HigA family antitoxin (Thalassobaculum sp.): nanobody binder notes

The target is a HigA family addiction module antitoxin from Thalassobaculum sp.; the sequence used here may be one domain of it.

Target sequence: MVVTLSSSVEVPTDRNRHPGEVLADELAALGMSVAALARASGIPSTYLAEIVASRRPVTPEIALRLADSVGPSARFWLSLQASHDRAAHHHAIRPRDRRAG

Starting nanobody, numbered sequentially along the chain: EVQLVESGGGLVQAGGSLRLSCAASGSNFEDSLLRWYRQAPGKQRELVASITISGRAIYVDSVKGRFTISRDNAENTLYLQMNSLKPEDTAVYYCWDHSSRDPFTYYWGQGTQVTVSS

This is the structural model for those sequences.
Amino acid sequence: MVVTLSSSVEVPTDRNRHPGEVLADELAALGMSVAALARASGIPSTYLAEIVASRRPVTPEIALRLADSVGPSARFWLSLQASHDRAAHHHAIRPRDRRAG
Amino acid sequence: EVQLVESGGGLVQAGGSLRLSCAASGSNFEDSLLRWYRQAPGKQRELVASITISGRAIYVDSVKGRFTISRDNAENTLYLQMNSLKPEDTAVYYCWDHSSRDPFTYYWGQGTQVTVSS
Repeated sequence: MVVTLSSSVEVPTDRNRHPGEVLADELAALGMSVAALARASGIPSTYLAEIVASRRPVTPEIALRLADSVGPSARFWLSLQASHDRAAHHHAIRPRDRRAG
Repeated sequence: EVQLVESGGGLVQAGGSLRLSCAASGSNFEDSLLRWYRQAPGKQRELVASITISGRAIYVDSVKGRFTISRDNAENTLYLQMNSLKPEDTAVYYCWDHSSRDPFTYYWGQGTQVTVSS
């Protein structure tokens, strides 16, 4: 017999935070090092360290690997990145592009 | 609407075992990140274990080697096998569901009480 039970709905609303800050909080809650995440996700640890330090964006490929290794979904990560980019009001020209030229 | 129903809690002696279940309805369960949290009286709710869509399990240090999280996607059920229970494990245990279909919504069950006597 199914008894009617209440379920709470909570929207994660850390708007304007870099996805790297959210990832750092998730790793801390899980007791998981960047090195352990690198092994689980296949993302190089130096790359992950830069994401966690908020120096690199989460790309679609990275979002998929995060979803499979620790979650939440790729859509979650990409939505956070898009929200952060909108709040920053910029898609700055990267210094690498200038030096390549 | 997603609903989560926990069961399997109860009173158990230290060193004993319990198996918690969380039956989900209305969820795209096979595409969800699933977790167990717990909350002891007067404390903040804390993560216990997480299991990804692919079945990868992650545990906090305090339960590693004693607890096992698993999922049965055919039955839309999440499990937590708790062995070698300690009085410090006494808490209300909550099921948590974060579906890939709705990335900014996640759901809690009502909880099931686990009491470990010394």

Every structure and every outcome on this page is computed, not measured: a structure prediction model judges each variant's interface, and shifts in that judgment stand in for changes in binding.

The first mutant pairs two changes in the starting design, R to N at position 35 and H to I at position 98. Benchmarked against that design, it is predicted to rank far lower for binding. In the binder, R35 sits in CDR1 and forms a salt bridge with the target's E26, while H98 sits in CDR3 against the target's P72 and F76. The model cannot place either replacement reliably. N carries no charge to pair with E26, which may be part of the problem, but the two changes are not separated here. The starting design stays the working design.

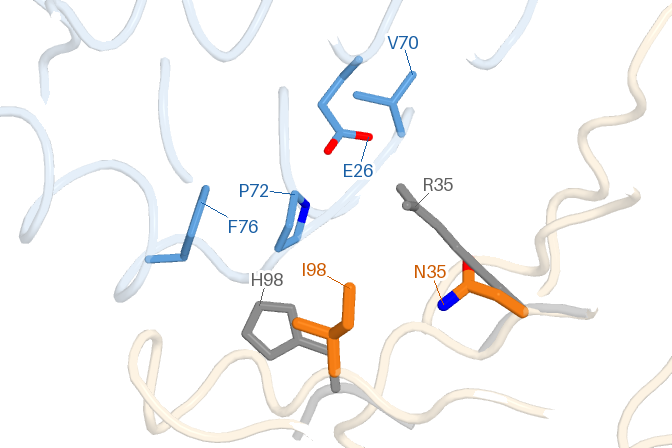
Close-up of R to N at position 35 and H to I at position 98, near the target's E26, P72 and F76, with the old side chains gray, the new ones orange and the target's residues blue. Only one of the repeated predictions is pictured each time, with dashes for its possible hydrogen bonds; the description keeps to bonds found in a majority of the models.

Next come F to I at position 29 and L to N at position 33, both in CDR1. For this mutant, predicted binding to the target probably deteriorates, and by a large margin. F29 has no steady contact with the target before or after the change. L33 rests against the target's G71 and P72; N33 keeps only P72. A polar side chain probably suits this spot less well than a greasy one, though the pair leaves the blame unassigned. The working design is unchanged.

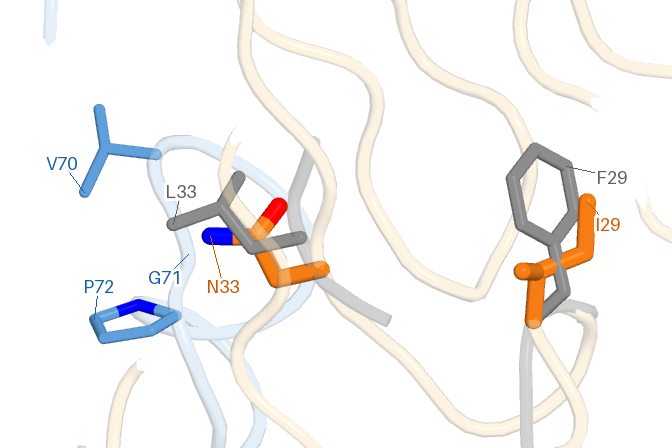
Close-up of L to N at position 33 and F to I at position 29, with the target's V70, G71 and P72.

Two CDR3 changes follow: P to D at position 103 and Y to N at position 106. Incorporating them is predicted to leave affinity about the same. P103 sits against the target's R75 and F76; D103 instead forms a salt bridge with the target's R15, and its backbone hydrogen-bonds to T13. Y106 pairs backbone to backbone with the target's E10 and lies against E10 and P12, whereas N106 only grazes V9. The binder also shifts: R56 gains a hydrogen bond to the backbone of D68, I58 leaves V70 and H98 leaves P72. The new charge pair may offset what is lost. The mutant is not carried forward.

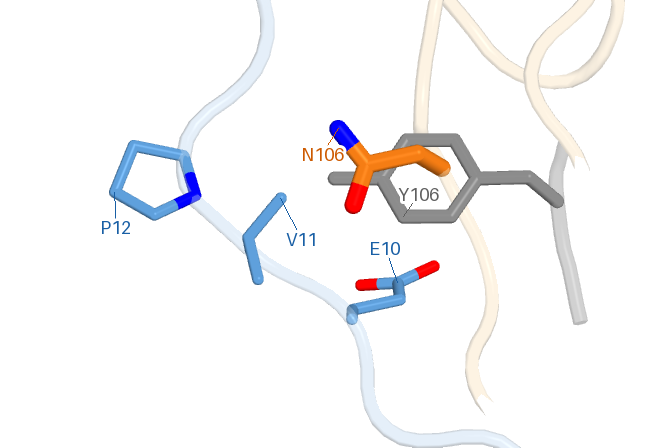
Close-up of Y to N at position 106, with the target's E10, V11 and P12.

The next mutant has one change in CDR2, S to R at position 54. Relative to the working design, it probably binds better, by the model's estimate. S54 makes a hydrogen bond to the target's D68; R54 lies against the same residue and forms a salt bridge with it. Opposite charges meeting here are a likely reason for the gain. R54 is kept, and this mutant becomes the working design.

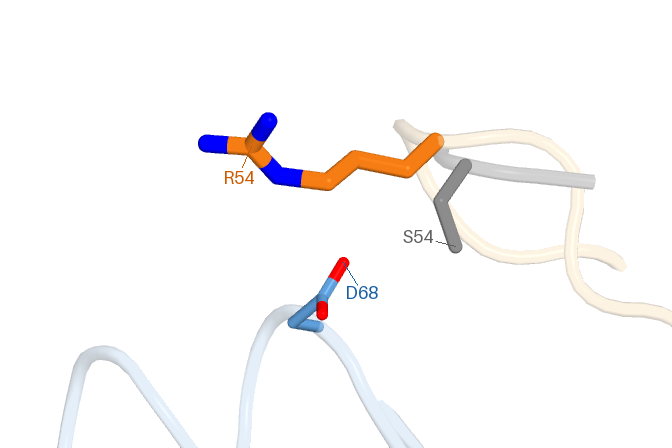
Close-up of S to R at position 54, with the target's D68.

In CDR3, T to R at position 105 is tried alone. Benchmarked against the working design, the mutant is predicted to rank about equally for binding. T105 makes only slight contact with the target's V9 and E10. R105 settles against V9 but forms no salt bridge with E10 in this model, so its charge probably contributes little. T105 stays.

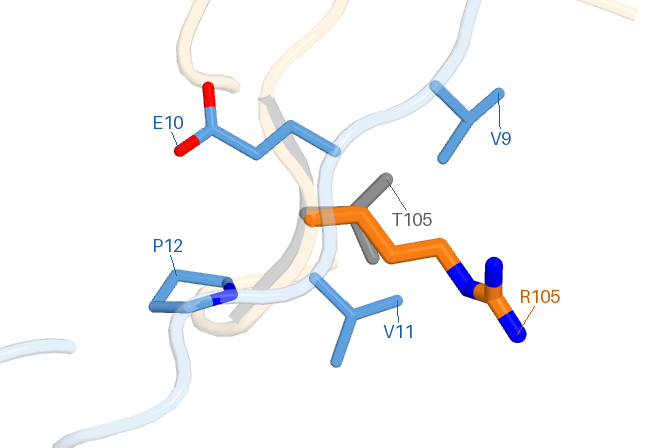
Close-up of T to R at position 105, with the target's V9, E10, V11 and P12.

Another CDR3 change is S to N at position 100. For this mutant, predicted binding to the target probably deteriorates. S100 lightly meets the target's S73 and R75, while N100 sits more firmly against S73. The contacts therefore don't explain the result: the new side chain touches more, yet the prediction is worse. S100 stays.

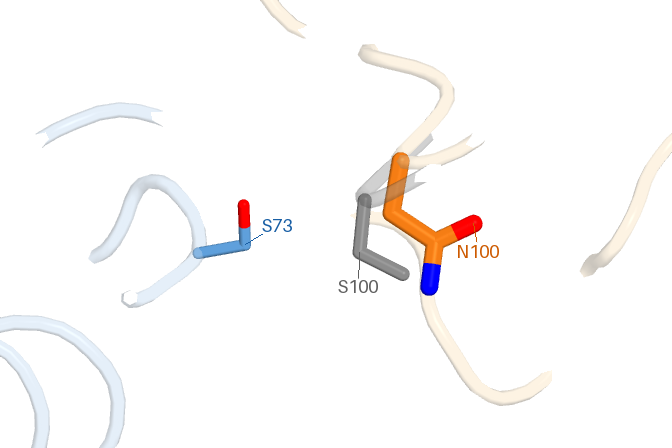
Close-up of S to N at position 100, with the target's S73.

The next mutant combines S to G at position 100 with Y to A at position 106. Incorporating both is predicted to reduce affinity. G100 keeps the same light contacts with the target's S73 and R75. A106 loses Y106's backbone pairing with E10 and its contact with E10 and P12, leaving light touches on S7 and V9. Nearby, the binder's Y107 leaves V9, and W108 loses both its backbone pairing with S8 and its hydrogen bond to E10. A may simply be too small to fill Y's place, but the two changes are not isolated. The working design stands.

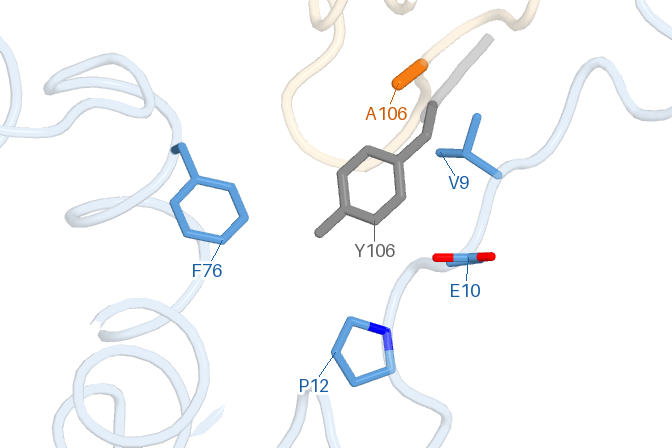
Close-up of Y to A at position 106, with the target's V9, E10, P12 and F76.

Here R to Y at position 35 is joined by I to L at position 53, in CDR2. Relative to the working design, the mutant probably binds far worse, according to the model. R35 has its salt bridge with the target's E26, and I53 rests against S73; neither replacement is placed reliably. Y cannot supply the positive charge that E26 pairs with, a plausible cause, although L53 may share in it. Neither change is kept.

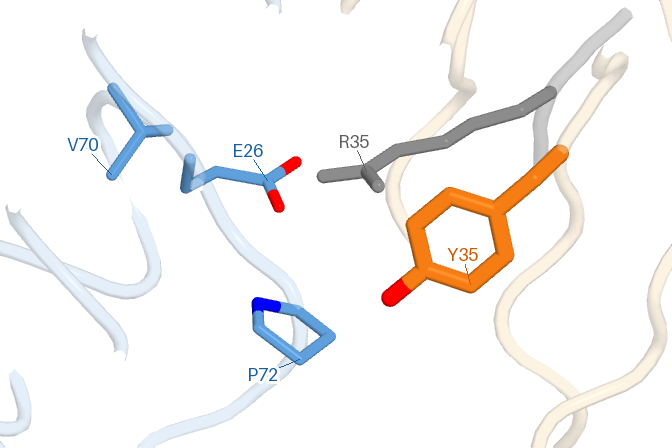
Close-up of R to Y at position 35, with the target's E26, V70 and P72.

Position 58, in CDR2, changes from I to W. Benchmarked against the working design, this mutant is predicted to rank lower for binding. I58 nestles among the target's L30, M32 and V70, but W58 keeps only L30. Farther off, Y106 loses its backbone pairing and its contact with E10, and Y107 leaves V9. W is probably too bulky for this spot. I58 stays.

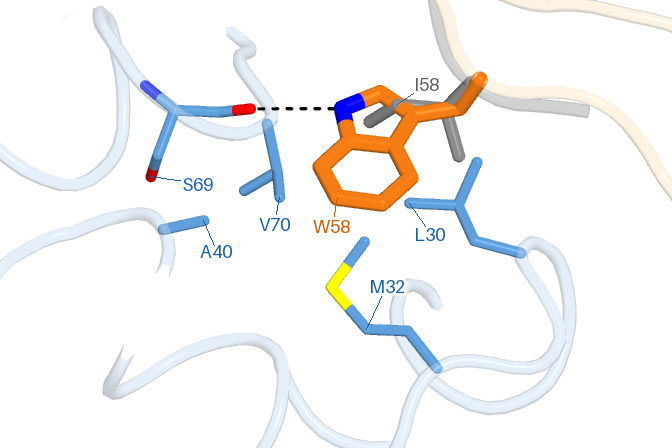
Close-up of I to W at position 58, with the target's L30, M32, A40, S69 and V70.

A single CDR3 change follows, H to L at position 98. For this mutant, predicted binding to the target probably deteriorates badly. H98 contacts the target's P72 and F76; L98 holds P72 but loses F76, and I53 leaves S73. L lacks H's aromatic ring, which may matter beside F76. H98 stays.

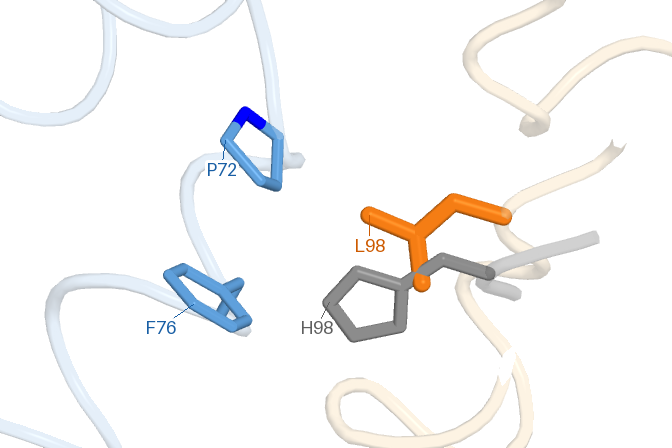
Close-up of H to L at position 98, with the target's P72 and F76.

Two positively charged residues change next: R to K at position 35 and R to G at position 54. Incorporating both is predicted to leave affinity about the same. K35 keeps the salt bridge with the target's E26, so the charge there probably matters more than the exact side chain. G54 gives up all contact with D68. V60 gains contact with L30, while F104 loses F76. The contacts don't settle why losing the D68 pair costs so little here. Both R residues stay.

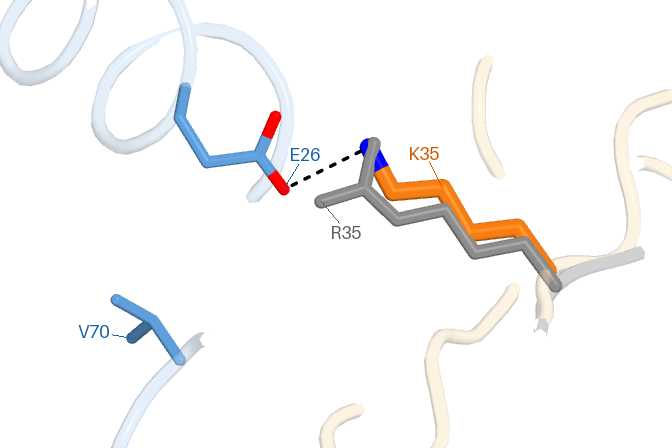
Close-up of R to K at position 35, with the target's E26 and V70.

Y to F at position 106 is now tested alone. Relative to the working design, it probably binds worse, the model suggests. F106 loses the backbone pairing with the target's E10 and the contact with E10 and P12, making only light contact with S8, V9 and F76. Y107 leaves V9, and W108 loses its backbone pairing with S8 and its hydrogen bond to E10. F lacks only Y's hydroxyl, and no listed contact shows what that group was doing, so the cause stays open. Y106 stays.

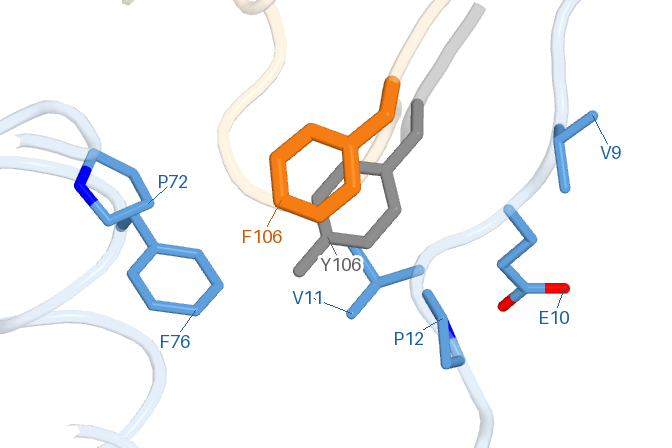
Close-up of Y to F at position 106, with the target's V9, E10, V11, P12, P72 and F76.

At position 58, I now becomes V. Benchmarked against the working design, the mutant is predicted to rank lower for binding. V58 still meets the target's L30 and M32 but no longer V70, perhaps because it is smaller. Elsewhere, I53 leaves S73, Y106 loses its packing against E10, and Q110 gains contact with L5. I58 stays.

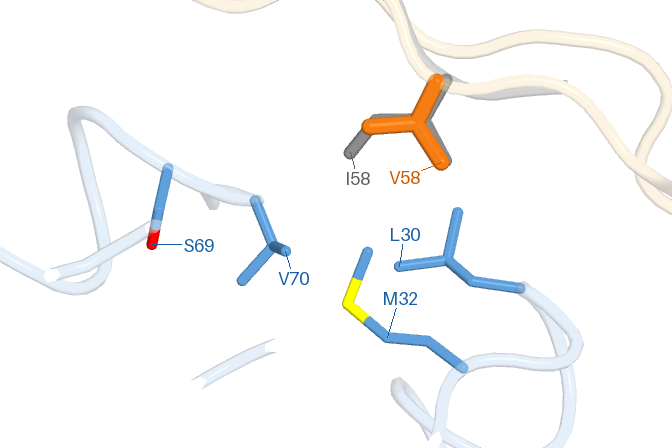
Close-up of I to V at position 58, with the target's L30, M32, S69 and V70.

Two neighbors change together, T to I at position 105 and Y to F at position 106. For this mutant, predicted binding to the target probably deteriorates. I105 makes the same light contacts with the target's V9 and E10 as T105. F106 keeps its backbone pairing with E10 and its place against P12, losing only its packing against E10, and Q110 gains L5. Such small differences explain little, and the pair doesn't show which change matters. Neither is kept.

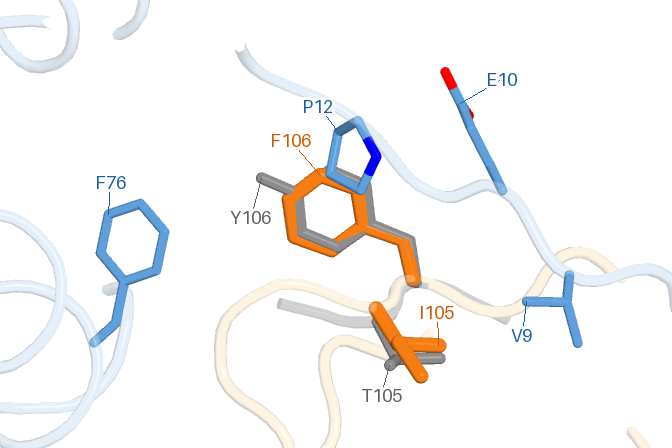
Close-up of Y to F at position 106 and T to I at position 105, with the target's V9, E10, P12 and F76.

Position 98 changes again, this time from H to G. Incorporating G is predicted to reduce affinity sharply. H98 sits against the target's P72 and F76, and the model finds no reliable placement for the mutant. G has no side chain to fill that space, a likely reason. H98 stays.

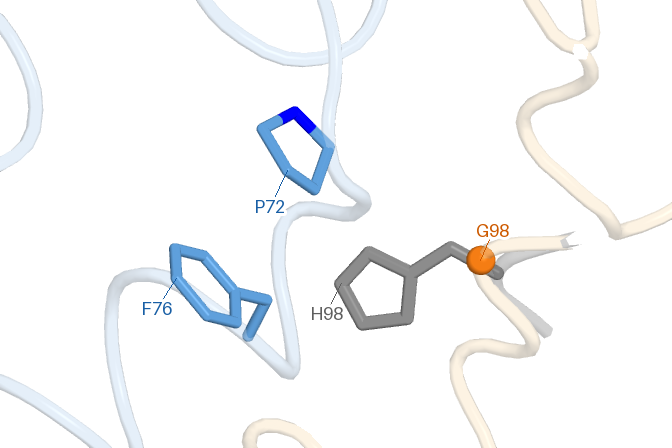
Close-up of H to G at position 98, with the target's P72 and F76.

The next mutant joins I to G at position 58 with T to R at position 105. Relative to the working design, it probably binds better, by the model's estimate. G58 gives up most of I58's contact, only brushing the target's A29 and L30. R105 now forms a salt bridge with E10, despite the like charge of R15 nearby. The binder shifts: L4's backbone hydrogen-bonds to S8, and D31 reaches P72 and the backbone of S73, while L33 leaves G71, L47 leaves L30 and I53 leaves S73. The new charge pair probably helps, but R105 alone made little difference and G58 was never tested alone. Both changes are kept, giving a new working design.

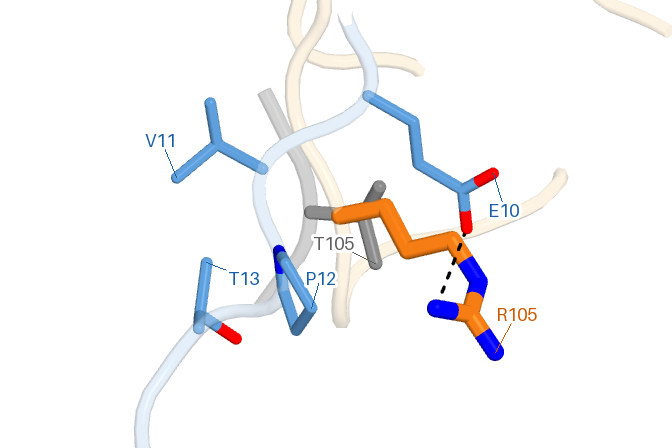
Close-up of T to R at position 105, with the target's E10, V11, P12 and T13.

In this design, I to F at position 53 is tried. Benchmarked against it, the mutant is predicted to rank about equally for binding. I53 now rests against the target's G71; F53 just grazes V70. Trading one modest contact for another probably accounts for the small effect. I53 stays.

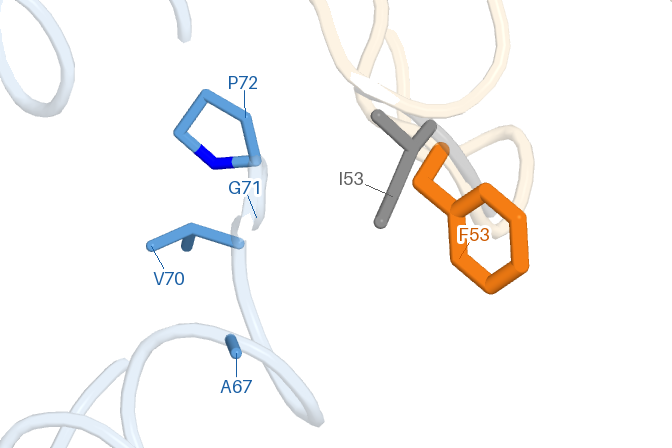
Close-up of I to F at position 53, with the target's A67, V70, G71 and P72.

The best design overall is therefore the one carrying R54, G58 and R105, and it is predicted to bind far better than the starting nanobody.

Final sequence: EVQLVESGGGLVQAGGSLRLSCAASGSNFEDSLLRWYRQAPGKQRELVASITIRGRAGYVDSVKGRFTISRDNAENTLYLQMNSLKPEDTAVYYCWDHSSRDPFRYYWGQGTQVTVSS

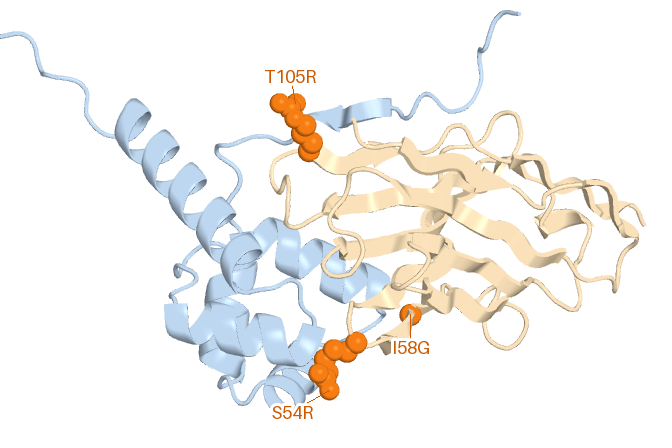
The whole final complex, with the target pale blue, the binder pale orange and the side chains that differ from the start shown as orange spheres.

For this target, the predictions favor a binder that places positive charge opposite its acidic residues. Position 35 wants R or K to pair with E26; both mutants with a neutral residue there fared far worse, though each carried a second change. R at position 54 suits D68, but its value is less certain, since G54 alongside K35 cost nothing visible. R at position 105 appears useful when the pose lets it reach E10, as it does together with G58.

Position 98 wants H, near F76: L and G each failed badly in the predictions when tried alone, and I did so in a pair. Position 106 favors Y, since F alone was worse, though N held level when D103 came with it. Position 33 probably prefers a greasy side chain near P72, on the evidence of one paired mutant. Position 100 is best left as a small S; N was worse alone, and G was worse in a pair.

Position 58 depends on the pose. With the earlier placement, I beat both the bulkier W and the smaller V, yet G accompanied the later gain. Position 53 tolerates F, while L there was tested only beside a damaging-looking change at 35. The predictions advise against neutral residues at 35, replacing H98, and judging R105 apart from the pose around it.